Reading an antibody interface one replacement at a time

The target is a polyhydroxyalkanoic acid system protein from Ferrimonas, or possibly one domain of it.

Target sequence: MTSIHIQRNHQMGHQGIRDLSERVASELAHRYQIRWRWQGNELRFKRAGASGLLLPETELITVQMKLGLVLMPMAKVIEIEIESQLDALLARQQV

The site spans strands (R35 to R37, Q39, R44 to K46, A50, S51, K66, L67), loops (A48, G49, G68, P73, M74) and helical residues (L69, V70). The binder is an antibody Fv.

Starting design: VH: QVQLVQSGAEVKKPGASVKVSCKASGYDFDLDPLHWVRQAPGQRLEWMGWIIAYDGETRYSQKFQDRVTITRDTSTTTAYMELSSLRSEDTAVYYCALWEDDDDINTPAIWGQGTMVTVSS VL: DIVMTQSPDSLAVSLGERATINCKSSQSLLLEPSGLNALAWYQQKPGQPPNLLIYWASIRLSGVPDRFSGSGSGTDFTLTISSLQAEDVAVYYCHQYNKEPRTFGGGTKVEIK

Predicted complex (target, then binder):
């Protein structure tokens, strides 16, 4: 029902951004009980009431999410949290 | 179009085991739980457990925990439910069931045709 | 475990008349902050698997006729068939998915009077 779309530029290279994608997914799994897996170059993730993907690209990373009725009231909080985690991890990789 | 096709009816003696298969087609259920539910003749539906096909994680009802094993084969998109130490009260139709891939629906909407298991002396 | 209690056990209704089925849970099915109730209604005909009619207490699954409606909150829920048709003869089950183990009501058999 509600869609979240986040994009960020990066200079980590393909393997670096795939590794970051796994760390983002692992943090989300730990905090929000999300399951995830790779399907080709897409990291797909799901839980009750939410699904989405991380798409790592050479200079871009995209997060897309679809929230169902249970999680729609939390959509803004969830978006901010994902942006914060992604930004924190991207900043650490630049060091 | 999503379909769940189950194995055929079985007749078993008390103390034996039964393994029912559930083949999925037209649906990626690798991250969604696949549920097993049974129904004795004239009785209510009874939840037995679920499996996540991707990682094989299972959750069992405490009632069946000692006797049920749910597994899957991802290469054939098939789940299995094995119930051991069968008793006459295990005579029931056994169903596999999935949510649709829709974040608004958190209850099974897609059901297999059912597998009759008869336990008799 | 959350116990689901349906009433009546059976119900005979004339064609075109209203059928009302009640379901009570031993614990609240309300989820905060969404305000949704984790309650579904299934229809089952002899020799067939259950068919989902209603989820989140009141949302009809796509393709379910408008004569089916669900209502209620907390512990008390109702399935209403506003104008009974011949094809509605079945057993109806409420189902809670608020907590594991997921549990079902005992069923209500609906027949034509």
């Amino acid at each position: 029902m509600t869609s979240i779309h986040i994009q960020r530029n990066h200079q980590m290279g393909h393997q670096g951004i795939r590794d970051l994608s796994e760390r983002v997914a692992s943090e989300l799994a730990h905090r929000y009980q999300i399951r995830w897996r790779w399907q080709g170059n897409e990291l797909r993730f799901k839980r009750a009431g939410a699904s989405g993907l991380l798409l790592p690209e050479t200079e871009l990373i995209t997060v897309q999410m679809k929230l169902g009725l249970v999680l729609m009231p939390m959509a803004k909080v969830i978006e901010i949290e994902i942006e914060s985690q992604l930004d924190a991890l991207l900043a650490r990789q630049q060091v | 179009q999503v379909q769940l096709v189950q194995s055929g009816a079985e007749v078993k003696k008390p103390g034996a085991s039964v393994k029912v298969s559930c083949k999925a087609s037209g649906y990626d259920f690798d991250l969604d739980p696949l549920h097993w539910v049974r129904q004795a003749p004239g009785q209510r539906l009874e939840w037995m457990g679920w499996i996540i096909a991707y990682d094989g994680e299972t959750r069992y009802s405490q009632k069946f925990q000692d006797r049920v094993t749910i597994t899957r084969d991802t290469s054939t998109t098939t789940a299995y439910m094995e119930l051991s130490s069968l008793r006459s009260e295990d005579t029931a139709v056994y169903y596999c069931a999935l949510w649709e891939d829709d974040d608004d629906i958190n209850t099974p909407a897609i059901w297999g045709q059912g597998t009759m298991v008869t336990v008799s002396s | 475990d959350i116990v689901m209690t349906q009433s009546p056990d059976s119900l005979a209704v004339s064609l075109g008349e209203r059928a009302t089925i009640n379901c009570k849970s031993s614990q609240s099915l309300l989820l905060e902050p969404s305000g949704l109730n984790a309650l579904a209604w299934y229809q089952q005909k002899p020799g067939q698997p259950p068919n989902l009619l209603i989820y989140w207490a009141s949302i009809r699954l796509s393709g379910v006729p408008d004569r089916f409606s669900g209502s209620g909150s907390g512990t008390d829920f109702t399935l209403t068939i506003s104008s009974l048709q011949a094809e509605d003869v079945a057993v109806y089950y409420c189902h809670q998915y608020n907590k594991e183990p997921r549990t079902f009501g005992g069923g209500t058999k609906v027949e034509i009077k």

Binder residues are marked VH or VL and numbered sequentially along each chain, while unmarked residues belong to the target. Nothing here is measured: every structure and outcome is a prediction. The starting design is the first running best.

1. Problem: What does VL L61Y, in CDR-L2, do to the design? Solution: It is predicted to be harmless, with no real gain. Neither leucine nor tyrosine keeps in touch with the target, which probably explains why the added ring matters so little. The starting design stays.

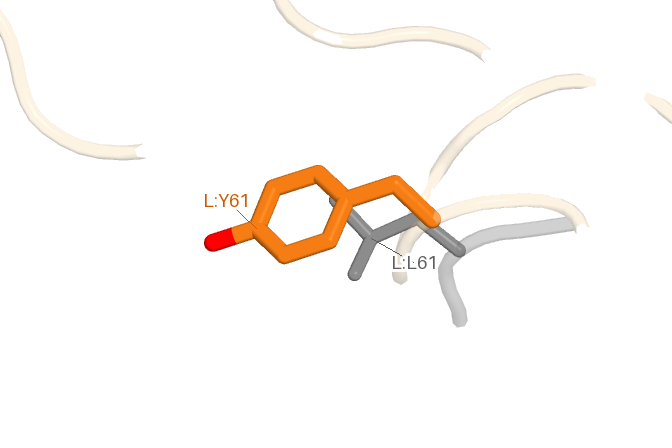
VL L61Y has no target residue near enough to draw; close-ups show the old side chain gray, the new one orange and the target blue. Only one of the repeated predictions is pictured each time, with dashes for its possible hydrogen bonds; the text counts only contacts that most of the models share.

2. Problem: How does VL S34I, in CDR-L1, fare? Solution: It is predicted to impair binding greatly and is dropped. The serine rests against helical V70, whereas the isoleucine design cannot be placed reliably on the target. A hydrophobic neighbor might seem to suit isoleucine, but there may be no room for its branched bulk.

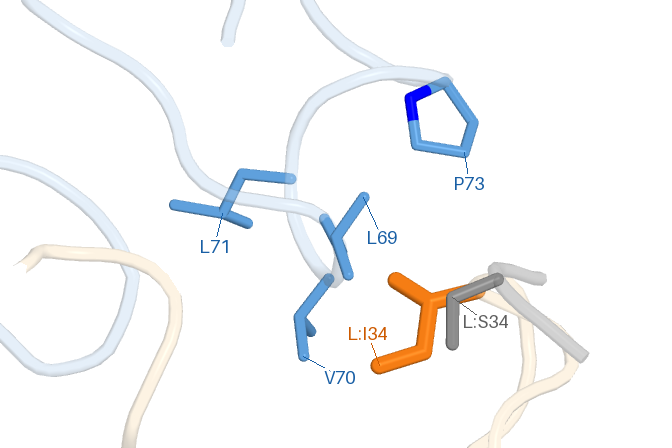
VL S34I is overlaid on the earlier design's pose, beside L69, V70, L71 and P73.

3. Problem: What follows from VH L31Q, in CDR-H1? Solution: The design underperforms badly in silico and is set aside. Leucine nestles among the strand residues R35, R37, F45 and K46, and with glutamine the modelled arrangement becomes uncertain. Arginine and lysine have long hydrocarbon stems, which likely make this patch better suited to leucine than to a polar amide.

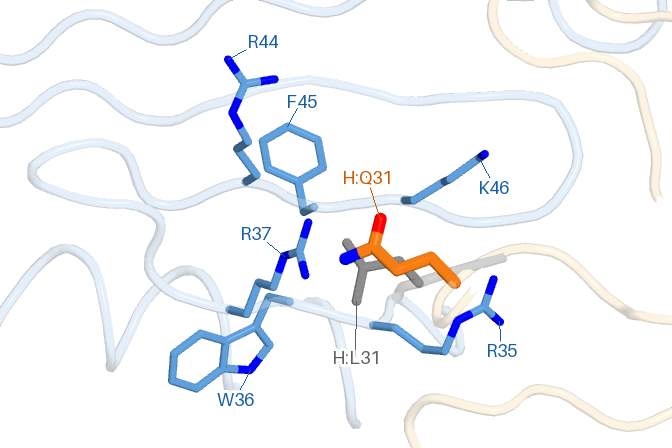
VH L31Q is shown with R35, W36, R37, F45 and K46.

4. Problem: What is the effect of VH W99F, in CDR-H3? Solution: It is computed to be neutral, so tryptophan stays. Tryptophan leans on loop residue A48, while the smaller phenylalanine makes no lasting contact. That contact apparently contributes little.

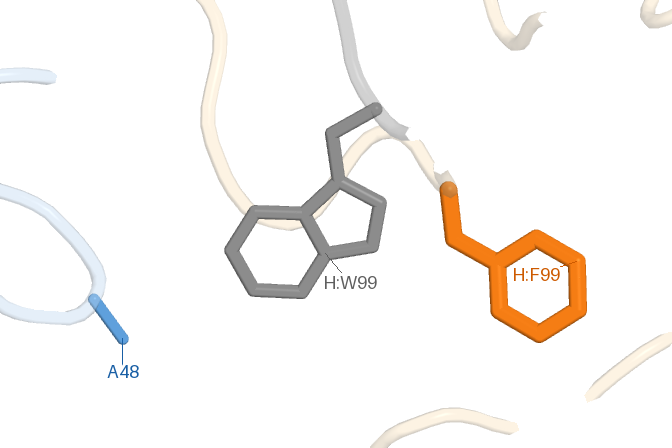
VH W99F is shown with A48.

5. Problem: How does VH W99K compare with the running best? Solution: It is predicted to improve binding and becomes the new running best. The contact with A48 disappears, and the lysine lies near K46, another positive charge. Like charges normally repel, so the contacts do not explain the gain.

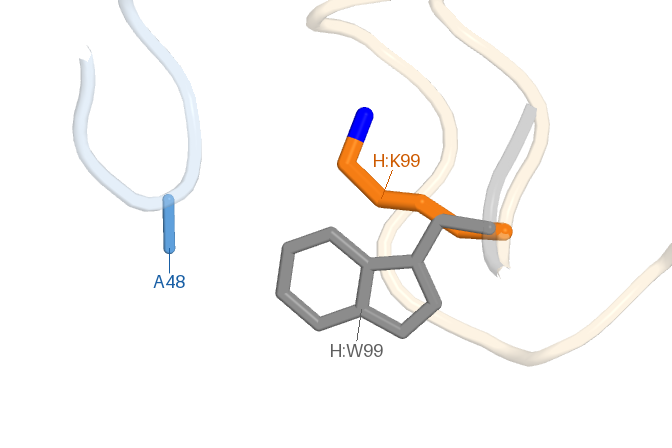
VH W99K is shown with A48.

6. Problem: What happens with VH D101L, also in CDR-H3? Solution: It is predicted to be harmful and is not kept. Aspartate forms a salt bridge with K46, whereas leucine has no stable partner on the target. Losing the charge pair with nothing in return is the likely cost.

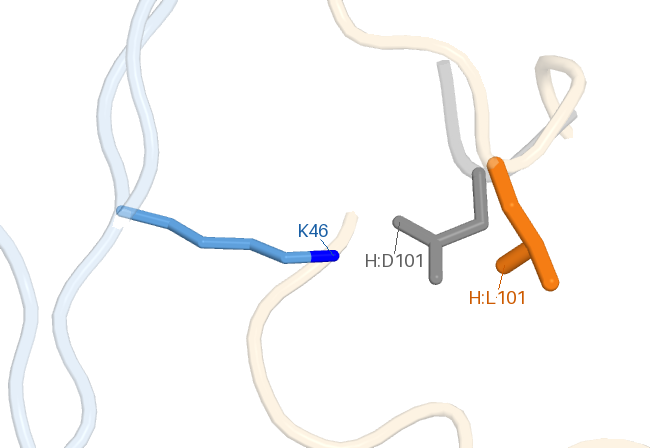
VH D101L is shown with K46.

7. Problem: What does VL L61Y do now that VH K99 is in place? Solution: It is again predicted to be harmless, and the running best is unchanged. Neither side chain engages the target in this background either.

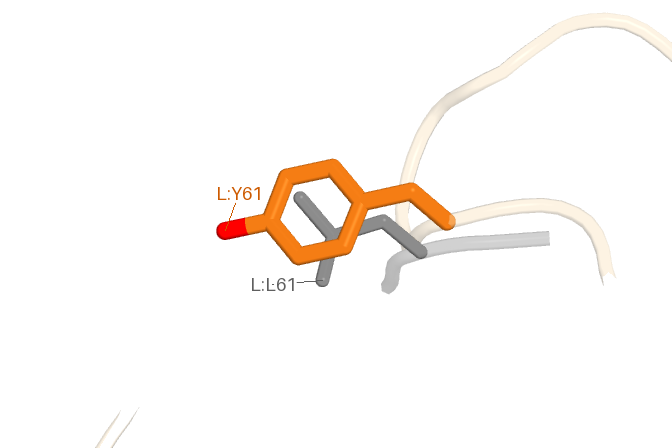
VL L61Y is shown with no target residue close enough to draw.

8. Problem: How does VH D55N, in CDR-H2, turn out? Solution: It performs about equally in silico and is not adopted. Aspartate only grazes R35, and neutral asparagine loses even that. Elsewhere, VH D30 gains a salt bridge to K46, VH L31 meets W36 and VL P33 meets P73, while VH D32 stops pressing against K46 and VH K99 no longer lies close to it. These shifts may offset one another.

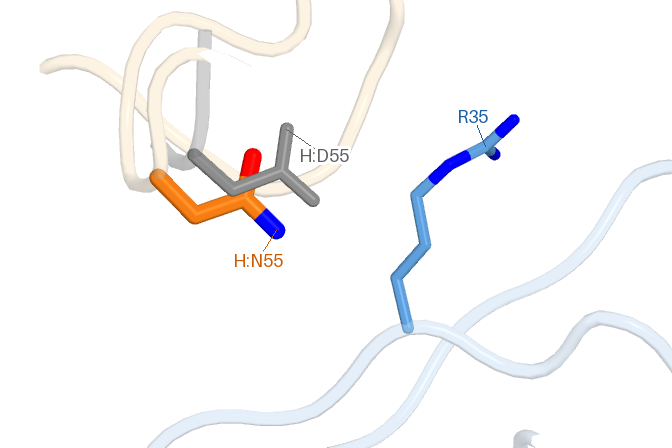
VH D55N is shown with R35.

9. Problem: What comes of VH I52D, in the same loop? Solution: It is computed to be highly unfavorable and is discarded. Isoleucine lies against R35, but the aspartate design yields no trustworthy placement. Although an acid beside an arginine looks attractive, the nonpolar contact may be what this position needs.

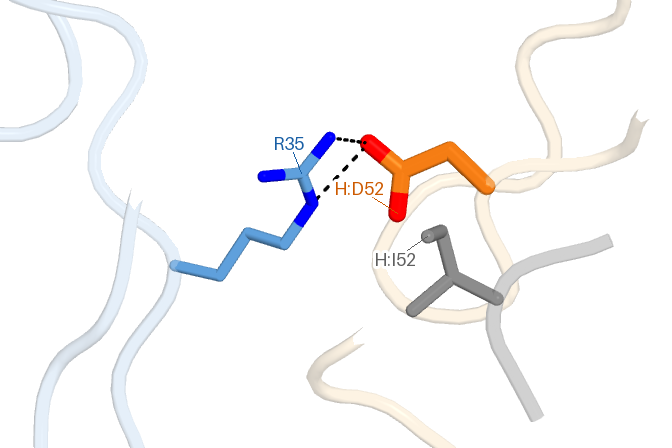
VH I52D is shown with R35.

10. Problem: Does VH F29L, in CDR-H1, change anything? Solution: Its computed effect is negligible, and phenylalanine stays. Neither residue holds a contact with the target. Nearby VH L31 now also touches W36, without evident benefit.

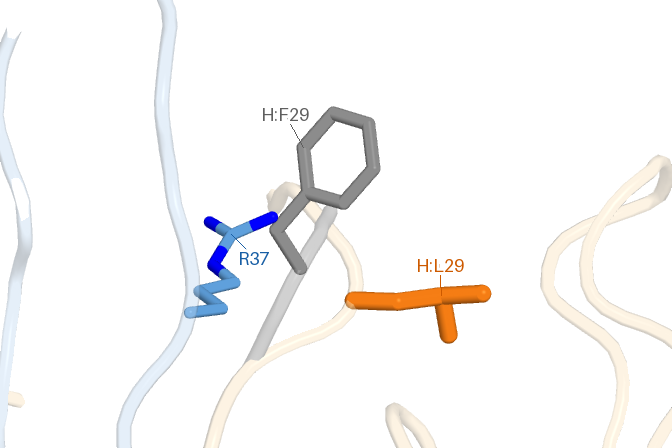
VH F29L is shown with R37.

11. Problem: How does the design respond to VH L31G? Solution: The replacement is predicted to be very harmful, so leucine remains. Its contacts with R35, R37, F45 and K46 shrink to a faint brush with R35. VH Y54 gains a hydrogen bond to the W36 backbone, but this seems poor compensation for leaving the patch unfilled.

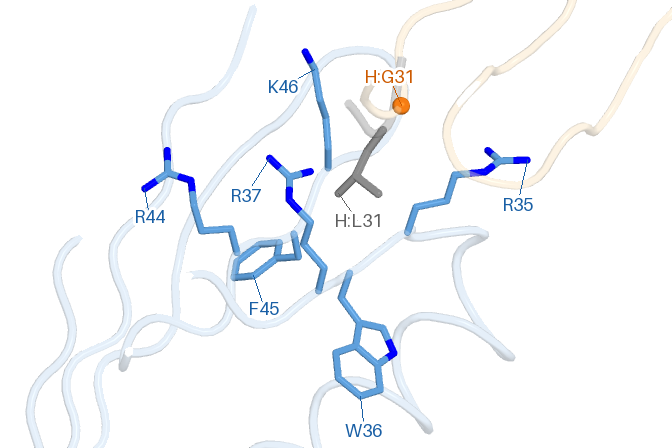
VH L31G is shown with R35, W36, R37, F45 and K46.

12. Problem: What does VH I52E do? Solution: It underperforms by a wide margin in silico and is dropped. Glutamate keeps the contact with R35 and adds a salt bridge to it, while VH L31 loses touch with K46. Together with the aspartate result, this suggests that a charge here costs more than an ion pair repays, perhaps because it must shed water in a snug spot.

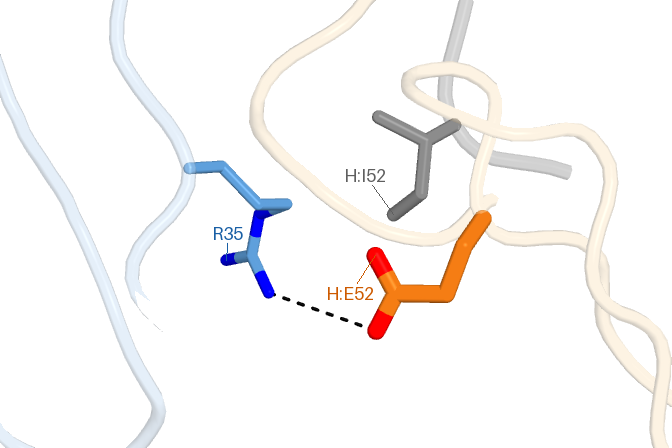
VH I52E is shown with R35.

13. Problem: Where does VH Y54V, in CDR-H2, leave the design? Solution: It is predicted to be helpful and joins VH K99 in the running best. Tyrosine lies against R37, whereas valine sits against R35, and VH L31 picks up W36. The compact side chain may fit the strand better. The W36 contact alone is an unlikely cause, since it also appears in designs that gain nothing.

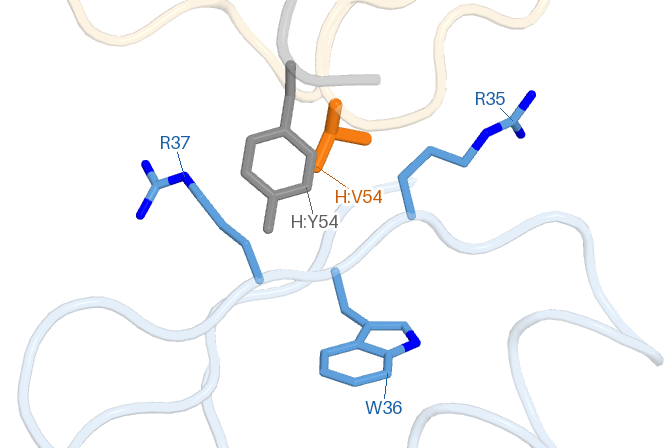
VH Y54V is shown with R35, W36 and R37.

14. Problem: What is the result of VL L36K, in CDR-L1? Solution: It is predicted to impair binding severely and is not carried forward. Leucine covers both L69 and V70 on the helix, while lysine retains only L69. Lost hydrophobic contact and a charge beside nonpolar residues probably both count against it.

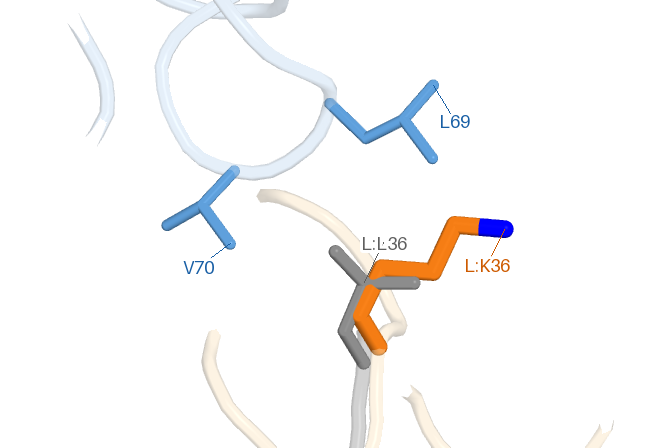
VL L36K is shown with L69 and V70.

15. Problem: How does VH L31V measure up? Solution: It is computed to be strongly unfavorable, and the running best stands. Leucine by now touches R35, W36, F45 and K46, but valine misses W36 and F45. VH D103 also loses its hydrogen bond to the S51 backbone. With glutamine and glycine, this suggests that the position needs both nonpolar character and leucine's reach.

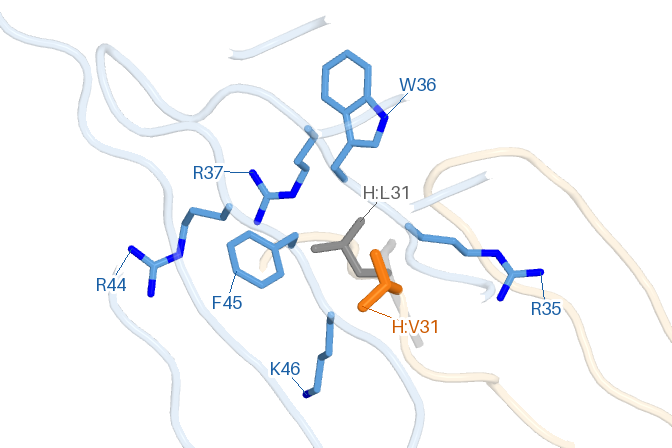
VH L31V is shown with R35, W36, F45 and K46.

16. Problem: What does reversing a charge with VH K99D bring? Solution: The design underperforms in silico, so lysine stays. Aspartate removes the like charge near K46 but forms no lasting target contact, while VH V54 gains one with R37. The contacts again fail to explain the preference for lysine. One possibility is that it balances the acidic run from VH E100 to VH D104.

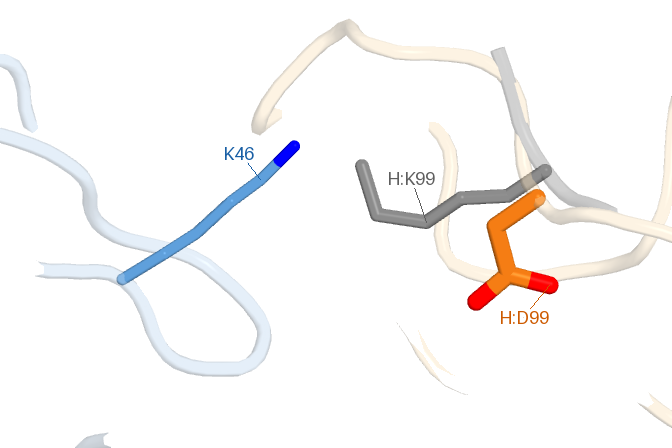
VH K99D is shown with K46.

17. Problem: What is the effect of VH N106L, in CDR-H3? Solution: The design outperforms the running best in silico and takes its place. Asparagine only skims G49 and V70, whereas leucine settles against A48 and G49. These small loop residues leave an accessible surface that a nonpolar side chain can plausibly cover well.

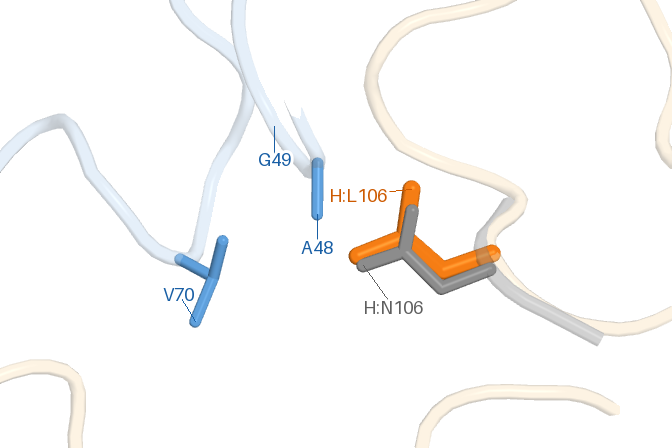
VH N106L is shown with A48, G49 and V70.

The best design overall carries VH Y54V/W99K/N106L. It is predicted to bind far better than the start, and its interface is modelled with confidence.

Final design: VH: QVQLVQSGAEVKKPGASVKVSCKASGYDFDLDPLHWVRQAPGQRLEWMGWIIAVDGETRYSQKFQDRVTITRDTSTTTAYMELSSLRSEDTAVYYCALKEDDDDILTPAIWGQGTMVTVSS VL: DIVMTQSPDSLAVSLGERATINCKSSQSLLLEPSGLNALAWYQQKPGQPPNLLIYWASIRLSGVPDRFSGSGSGTDFTLTISSLQAEDVAVYYCHQYNKEPRTFGGGTKVEIK

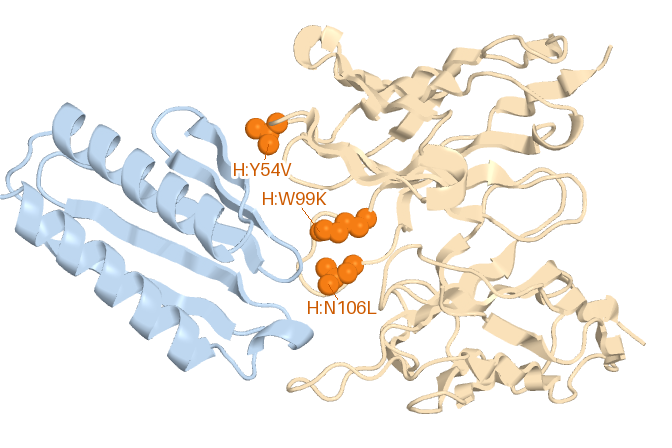
The final complex has the target in pale blue, the binder in pale orange and the side chains changed by VH Y54V/W99K/N106L as orange spheres.

What does this target want? On its basic strands, the predictions favor nonpolar side chains surrounded by acids. VH L31 fills the patch at R35, W36, F45 and K46, while VH I52 and the compact VH V54 lie against R35. Around them, VH D30 pairs with R37, VH D55 and VH E57 with R35, and VH D32 and VH D101 with K46. Among the acids replaced, VH D101 matters, while VH D55 appears dispensable in the design where it is tested.

At the A48 and G49 loop, the predictions favor leucine at VH 106. They also prefer lysine at VH 99, for reasons the contacts leave open. VH D103 and VH D104 add hydrogen bonds to S51 and the L69 backbone, though neither is tested. At the helix, the favored arrangement is nonpolar VL L36 over L69 and V70, with small VL S34 and the untested VL W56 beside V70.

The predictions argue against a smaller or polar residue at VH 31, an acid at VH 52 or VH 99, leucine at VH 101, branched bulk at VL 34 and lysine at VL 36. They favor preserving close nonpolar contacts, even where a new salt bridge is on offer.